The target was a gamma-butyrobetaine hydroxylase-like N-terminal domain-containing protein from the Terrabacteria group, possibly a single domain of it: MMSPRMPTPVEVGSIVGKTFRITWSDGHRSTCSWKALRLACPCAHCRGEWADGRTVDPSSIREDVHPMRIERVGAYALQPTWWDGHNTGLYTFHMLRFELCECAECTAARSARAAR

The starting binder was an antibody Fv: VH: QVQLLESGGKLVKPGGSLRLSCAASGFTFRFYDMIWIRQAPGKGLEWISYIDNFGDYTIYADSLMGRFTISRDNAKNSLYLQMNSLRTEDTAVYYCARLDNREGDVIYPHQYIDHWGQGTLVTVSS VL: DIVMTQSPLSLPVTPGEPASISCRSSQSLLYGNIYNLLEWYLQKPGQSPQLLIYLASTRFSGVPDRFSGSGSGTDFTLKISRVEAEDAGVYYCMQSLKDPRTFGGGTKVEIK

The predicted pose of the binder on its target:
Amino acid sequence: MMSPRMPTPVEVGSIVGKTFRITWSDGHRSTCSWKALRLACPCAHCRGEWADGRTVDPSSIREDVHPMRIERVGAYALQPTWWDGHNTGLYTFHMLRFELCECAECTAARSARAAR
Amino acid sequence: QVQLLESGGKLVKPGGSLRLSCAASGFTFRFYDMIWIRQAPGKGLEWISYIDNFGDYTIYADSLMGRFTISRDNAKNSLYLQMNSLRTEDTAVYYCARLDNREGDVIYPHQYIDHWGQGTLVTVSS
Amino acid sequence: DIVMTQSPLSLPVTPGEPASISCRSSQSLLYGNIYNLLEWYLQKPGQSPQLLIYLASTRFSGVPDRFSGSGSGTDFTLKISRVEAEDAGVYYCMQSLKDPRTFGGGTKVEIK
């Protein structure tokens, strides 16, 4: 079969609740808790690309962390602004669809890859 | 031309059941969270139930005591309220309403009711 | 539950005069230190409610600029700079910070 095109978001579930849910063009519905999304922030500061080598400390992120808004960036990413004002992370569609989805299927697939 | 049309309101006896429907048109229904609000005759407004755009997450007012169920069918552009064990205090006009939280490509957590249906009257009386 | 208290309960107004309606919440409606999650709705006689103001002070599309909202935290005000005949009805504030979302008791504006 031909290689699939990169999935794009077709529909974003309401962000009022506890999880970030997206229906993708490949038919998959991804889900990610807000805390997991915040902990995975890809910006330079959160990934420890600063001189002090820091990464996001899981204990410093409240369980009830939530975005104040989410913006689409171009054709490739979403950018949350968190309730504390943090907004420097661009979450690519690849990251959201394949790396951060916490559904059982996606979790099992990542676990299988890691065991190799 | 956003339209929300409630139907199914009628006279029922206490203890009875009734299903309300809300037909949506003029917008992409599956993008919007929806709510039911009621207004007893001569009284104020009372929020009663919420359902998110995917239909996965629902919230109910505690006063309903588990007697009502909100649901939606996005393929049919329809919102529903199943009401069981009806009481005289459930007599009210029932409105379906649309919640909005988007501006262009930006999604916000805050929501406001940008459109209300015309309402359907439910009367619970012996 | 967040209790919403409106005053006055009834407000007779001469056309062309200003009107002011107060809404107080039992706890702060401030979300994220930025957004006051307070709306104003108008229910004209025989009609469904309609949105006037959201986020305490933002006019909804199509709402005349004689309507303005102000306030923060627990105290909010809706003002009509010059009341017109079509402004008659019952005005409700509503908080959307916490479920159950709750309405104020309403303020009936009468044109007399």

The site combined strand residues, including Glu11, Val12, Arg21, Arg29 and Met68 to Arg72, with loop residues such as Gly13 to Val16, His66, Pro67 and Trp83. Numbering runs sequentially along each chain, following no antibody scheme. Binder residues are marked VH or VL, and unmarked ones belong to the target. All structures and binding effects described here were computed, not measured.

## Round 1: VH 30

The first substitution changed VH arginine 30 to serine in CDR-H1, where the arginine lay against Glu11 and formed a salt bridge with it.

The variant scored above the starting design and was carried forward. The serine hydrogen-bonded to Glu11, suggesting that a short polar group could serve this glutamate without a positive charge.

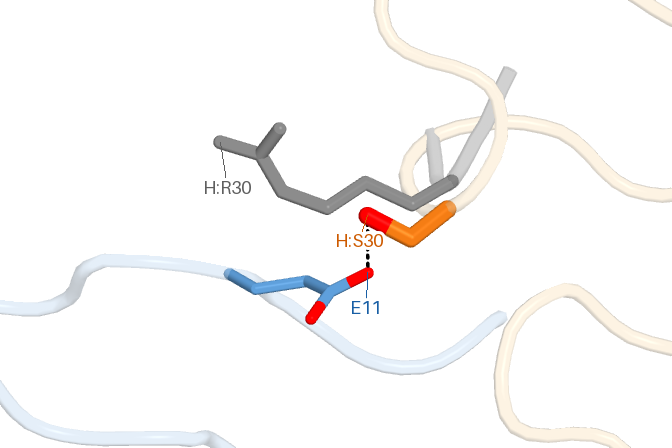
VH arginine 30 to serine beside Glu11, with the old side chain gray, the new one orange and the target blue. Throughout, dashed lines are the polar contacts of just the one model drawn; some don't hold up in repeat predictions, and the text doesn't count them.

## Round 2: VH 102 and 106

In CDR-H3, VH arginine 102 was changed to leucine and VH valine 106 to tryptophan. The arginine grazed Val12, and the valine rested on Arg69 and Glu71.

The pair scored below the best design so far and was dropped. The leucine held no stable contact, and the tryptophan only brushed Ile70. Lost packing or the lost charge could have been responsible.

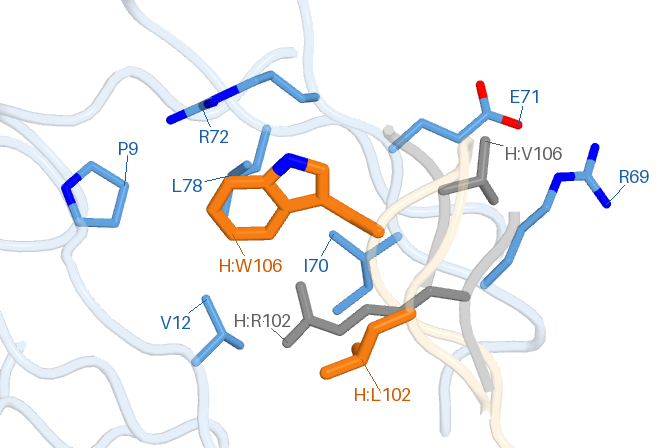
VH arginine 102 to leucine and valine 106 to tryptophan, with Val12 and Arg69 to Arg72.

## Round 3: VH 100

VH aspartate 100, a CDR-H3 residue with no lasting target contact, was changed to histidine.

The score was essentially unchanged, and the aspartate stayed. The histidine also failed to engage the target, which probably explained the indifference.

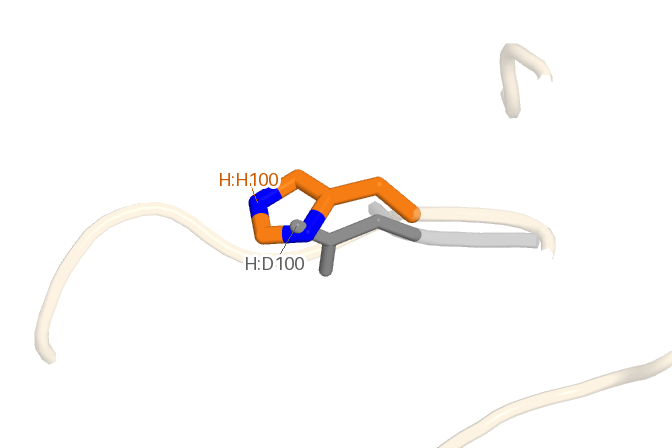
VH aspartate 100 to histidine, with no target residue near enough to draw.

## Round 4: VH 31

This round changed VH phenylalanine 31 to serine. The CDR-H1 ring had leaned on Glu11.

Scoring above the best design so far, the variant replaced it. The serine hydrogen-bonded to Glu11, and VH Arg102 gained a salt bridge to the same residue. A carboxylate is poorly served by a nonpolar ring, so the gain plausibly came from giving it polar partners.

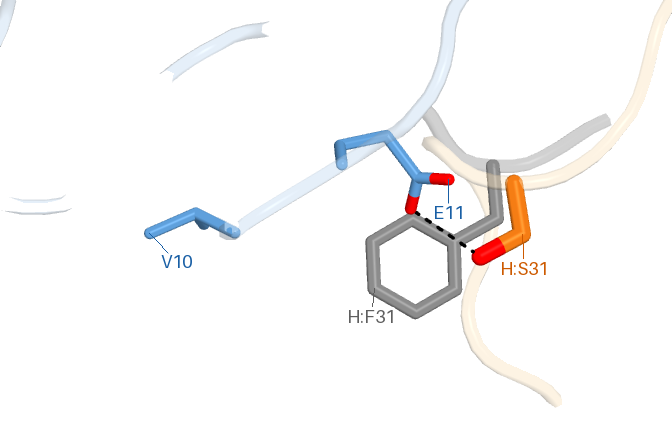
VH phenylalanine 31 to serine, beside Val10 and Glu11.

## Round 5: VH 109 and VL 32

VH proline 109 to alanine in CDR-H3 was combined with VL glycine 32 to tyrosine in CDR-L1. The proline sat against Ile15, His66 and Met68, while the glycine just reached Trp83.

This design scored above the best so far, and both substitutions were kept. The alanine packed on Met68 and formed a main-chain hydrogen bond with it, likely using the amide hydrogen that proline lacks. The tyrosine lay against Met68 and Trp83 and hydrogen-bonded to the Pro67 backbone. Either substitution, or both, could have supplied the gain.

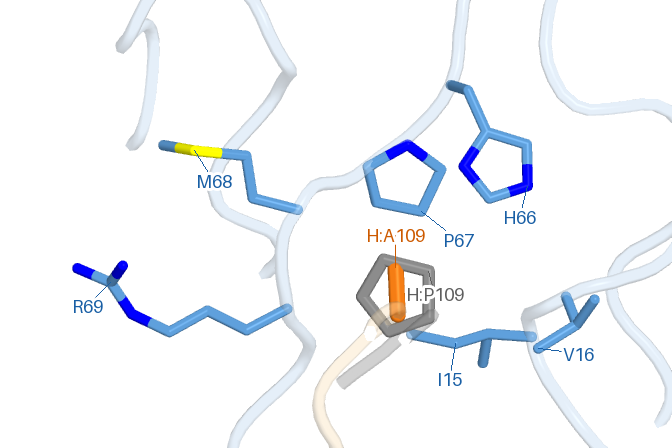
VH proline 109 to alanine, with Ile15, Val16 and His66 to Arg69.

## Round 6: VH 33

In CDR-H1, VH aspartate 33, which hydrogen-bonded to Ser14, was changed to threonine.

The result fell below the best design so far, so the aspartate remained. The threonine scarcely reached Ser14. VH Tyr50 and VH Tyr57 settled on Val16, and VL Tyr31 hydrogen-bonded to His66, but these gains apparently did not replace a well-placed carboxylate accepting a hydrogen bond.

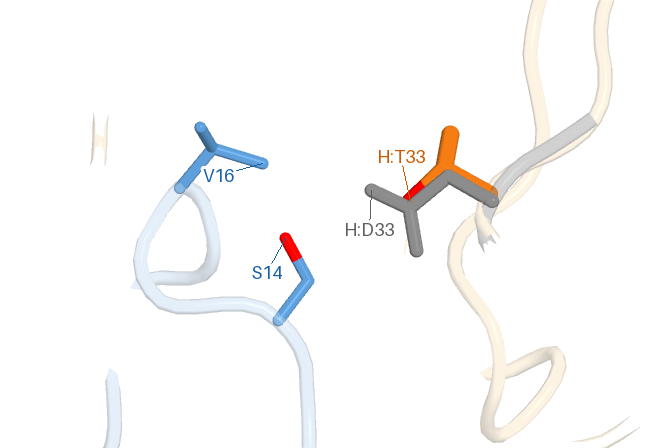
VH aspartate 33 to threonine, near Ser14 and Val16.

## Round 7: VH 54 and 102

VH phenylalanine 54 was changed to valine and VH arginine 102 to glutamine. The CDR-H2 ring covered Glu11, Val12, Gly13, Arg21, Ile22 and Arg29. The arginine paired with Glu11 and hydrogen-bonded to the Val12 backbone.

The variant scored far below the best design so far and was discarded. The valine only grazed Arg21, the glutamine made no persistent contact, and VH Asn53 lost its hydrogen bond to the Val12 backbone. Removing broad packing and a salt bridge together probably loosened this side of the interface, though their shares could not be separated.

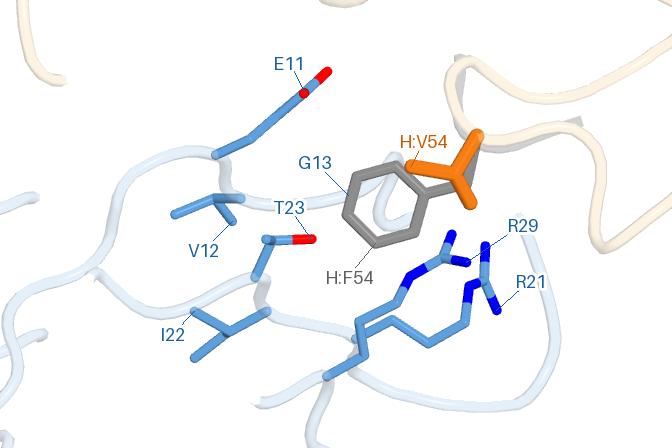
VH phenylalanine 54 to valine, with Glu11 to Gly13, Arg21 to Thr23 and Arg29.

## Round 8: VL 34 and 35

In CDR-L1, VL isoleucine 34 was changed to phenylalanine and VL tyrosine 35 to asparagine. The isoleucine packed against Met68, and the tyrosine skimmed Arg69.

The pair scored level with the best design so far and was not retained. The phenylalanine made only slight contact with Met68, the asparagine had no stable partner, and VL Tyr32 lost its packing on Met68. This packing therefore seemed to be negotiable.

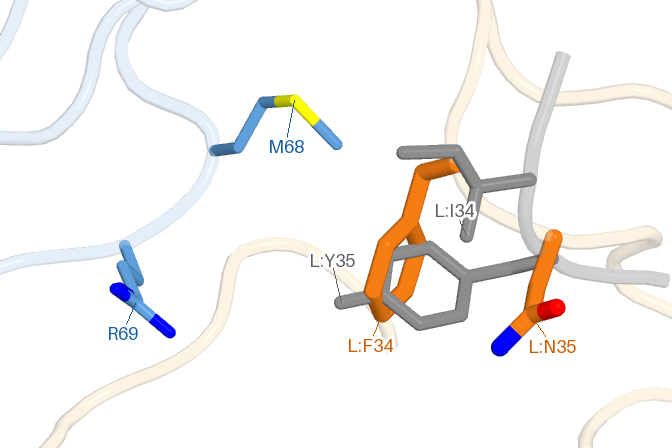
VL isoleucine 34 to phenylalanine and tyrosine 35 to asparagine, with Met68 and Arg69.

## Round 9: VH 52

VH aspartate 52, salt-bridged to Arg21 from CDR-H2, was changed to threonine.

Little changed in the score, and the aspartate was kept. The threonine rested on Ser14, and VH Tyr50 and VH Tyr57 packed on Val16, while VH Asp56 lost its salt bridge to Arg29. The new packing may have offset the lost ion pairs.

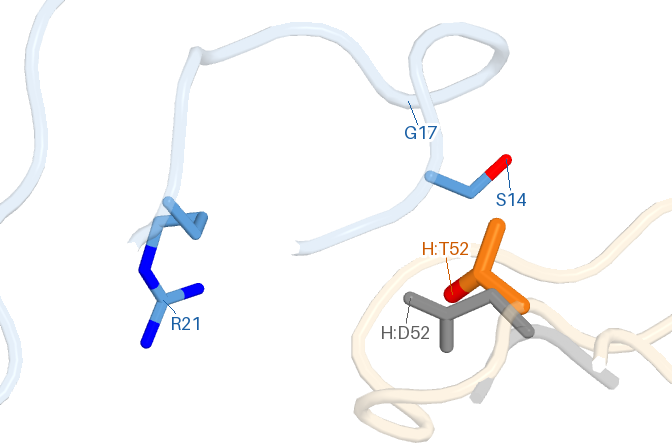
VH aspartate 52 to threonine, with Ser14, Gly17 and Arg21.

## Round 10: VH 107

Next came VH isoleucine 107 to asparagine. This CDR-H3 residue lay against Val12 and Ile15 and shared a main-chain hydrogen bond with Ile70.

The variant scored about even with the best design so far, which stood. The asparagine gave up Val12 but kept the Ile15 contact and the bond to Ile70, suggesting that the backbone mattered more here than a hydrophobic side chain.

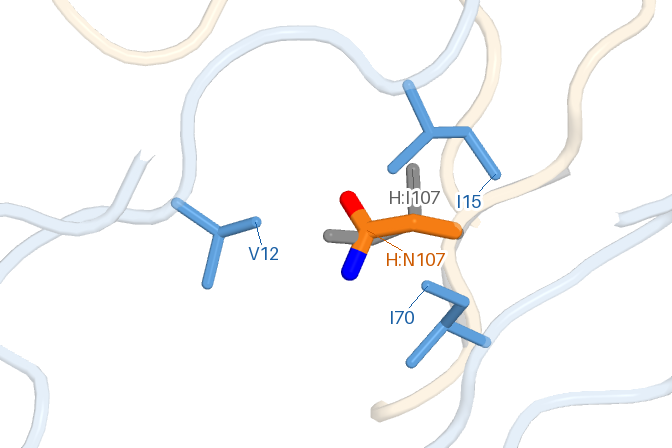
VH isoleucine 107 to asparagine, with Val12, Ile15 and Ile70.

## Round 11: VH 30

This round changed VH serine 30 to arginine, the original residue. By now the serine made only glancing contact with Glu11.

The reversal scored neither above nor below the best design so far, and the serine stayed. The arginine recovered its packing and salt bridge with Glu11. The serine's earlier advantage thus appeared to depend on context, perhaps fading once VH Ser31 and VH Arg102 engaged the glutamate.

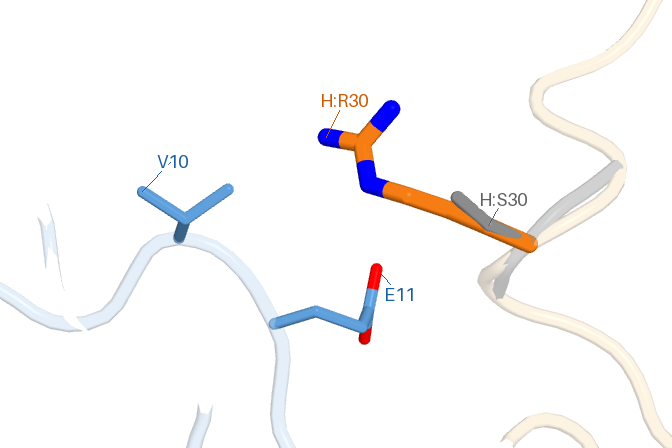
VH serine 30 to arginine, beside Val10 and Glu11.

## Round 12: VH 108

VH tyrosine 108, which rested on Arg69 from CDR-H3, was changed to asparagine.

The score held steady, and the substitution was set aside. The asparagine only brushed Ile15, Met68 and Arg69, so the ring's contact with the arginine probably contributed little.

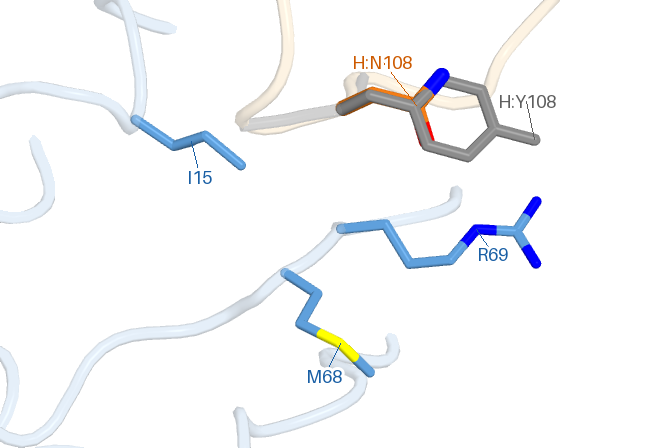
VH tyrosine 108 to asparagine, with Ile15, Met68 and Arg69.

## Round 13: VH 105

In CDR-H3, VH aspartate 105 was changed to glutamate. The aspartate packed against Arg72 and hydrogen-bonded to it through both backbones.

The two designs scored alike, leaving the aspartate in place. The glutamate lost the packing but preserved the main-chain bond, again suggesting recognition through the backbone.

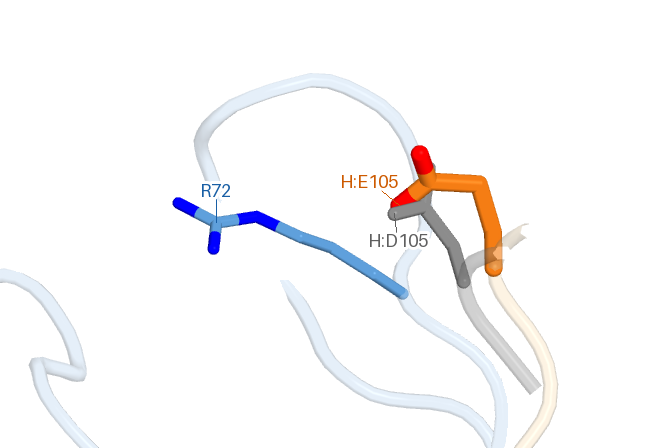
VH aspartate 105 to glutamate, beside Arg72.

## Round 14: VH 106 and 109

VH valine 106 to tyrosine was paired with VH alanine 109 to isoleucine. The valine lay on Arg69 and Glu71, and the alanine touched Met68 and bonded to its backbone.

The combination scored on a par with the best design so far and was not adopted. The tyrosine kept the valine's packing and added a hydrogen bond to Glu71. The isoleucine kept the backbone bond and packed against Ile15, Val16, His66 and Met68, while VL Tyr31 and VL Tyr35 also reached Met68. Why the richer contacts brought no gain was unclear.

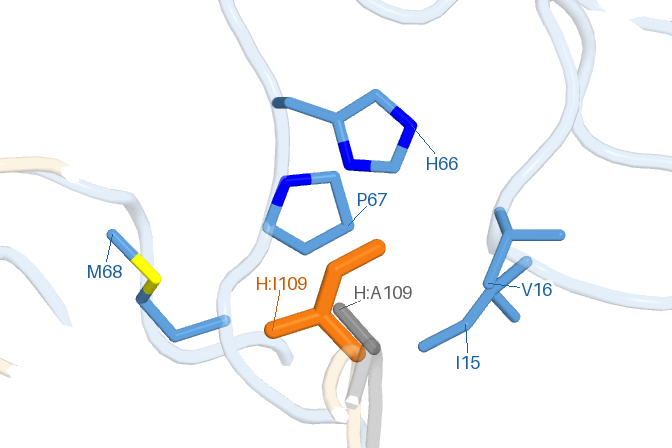
VH alanine 109 to isoleucine, with Ile15, Val16 and His66 to Met68.

## Round 15: VH 50

VH tyrosine 50, in light contact with Ser14 and Val16 from CDR-H2, was changed to leucine.

No real difference in score emerged, and the tyrosine remained. The leucine lost even those contacts, which were presumably too slight to matter.

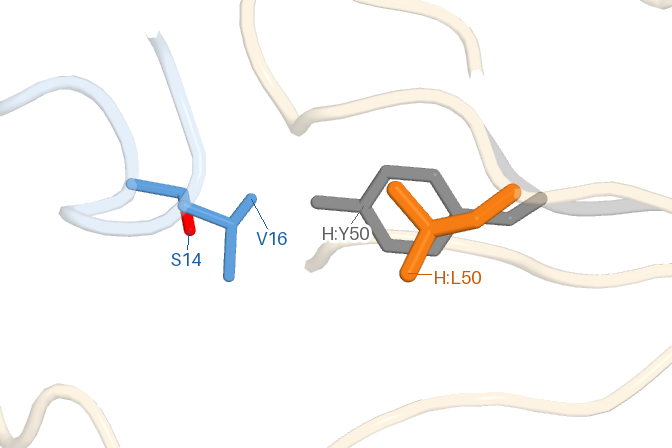
VH tyrosine 50 to leucine, near Ser14 and Val16.

## Round 16: VH 54 and 56

In CDR-H2, VH phenylalanine 54 was changed to glutamine and VH aspartate 56 to tryptophan. The ring spanned Glu11 to Gly13, Arg21, Ile22 and Arg29, and the aspartate formed salt bridges with both arginines.

This pair scored below the best design so far and was rejected. The glutamine hydrogen-bonded to Thr23, the tryptophan lay on Arg21, Arg29 and Thr31, and VL Tyr32 slipped off Met68. The new contacts seemingly could not replace the ring and the salt bridges together.

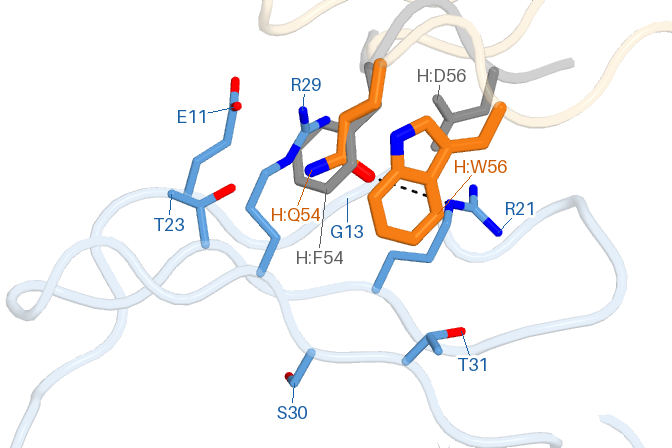
VH phenylalanine 54 to glutamine and aspartate 56 to tryptophan, with Glu11, Gly13, Arg21, Thr23, Arg29 and Thr31.

## The resulting design

The best design overall came from round 5 and carried VH Ser30, VH Ser31, VH Ala109 and VL Tyr32: VH: QVQLLESGGKLVKPGGSLRLSCAASGFTFSSYDMIWIRQAPGKGLEWISYIDNFGDYTIYADSLMGRFTISRDNAKNSLYLQMNSLRTEDTAVYYCARLDNREGDVIYAHQYIDHWGQGTLVTVSS VL: DIVMTQSPLSLPVTPGEPASISCRSSQSLLYYNIYNLLEWYLQKPGQSPQLLIYLASTRFSGVPDRFSGSGSGTDFTLKISRVEAEDAGVYYCMQSLKDPRTFGGGTKVEIK

It scored far above the starting design, and its interface was predicted with confidence.

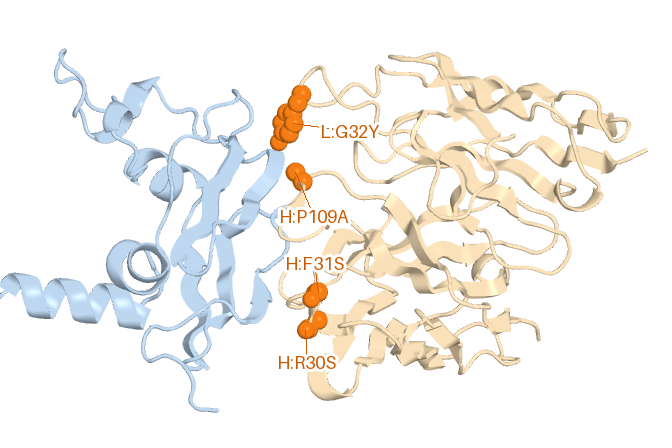
The final complex, with the target pale blue, the binder pale orange and the substituted side chains as orange spheres.

## What the target wanted

Around Glu11 and Ser14, the predictions favored polar partners: a small hydroxyl at VH 31, a carboxylate at VH 33 and an arginine at VH 102. Between Gly13 and the target's Arg21 and Arg29, they favored an aromatic ring at VH 54 with an acidic neighbor at VH 56. The evidence for VH 54, 56 and 102 came only from paired substitutions.

Along Met68 to Arg72, the modelled interface relied on main-chain hydrogen bonds from VH 105, 107 and 109, and tolerated varied side chains. A non-proline residue at VH 109 was favored together with a tyrosine at VL 32 reaching Pro67 and Trp83.

The predictions argued against phenylalanine at VH 31, threonine at VH 33, and designs that gave up the VH 54 ring or the VH 102 charge. Extra bulk and extra contacts were not, in themselves, enough to improve predicted binding.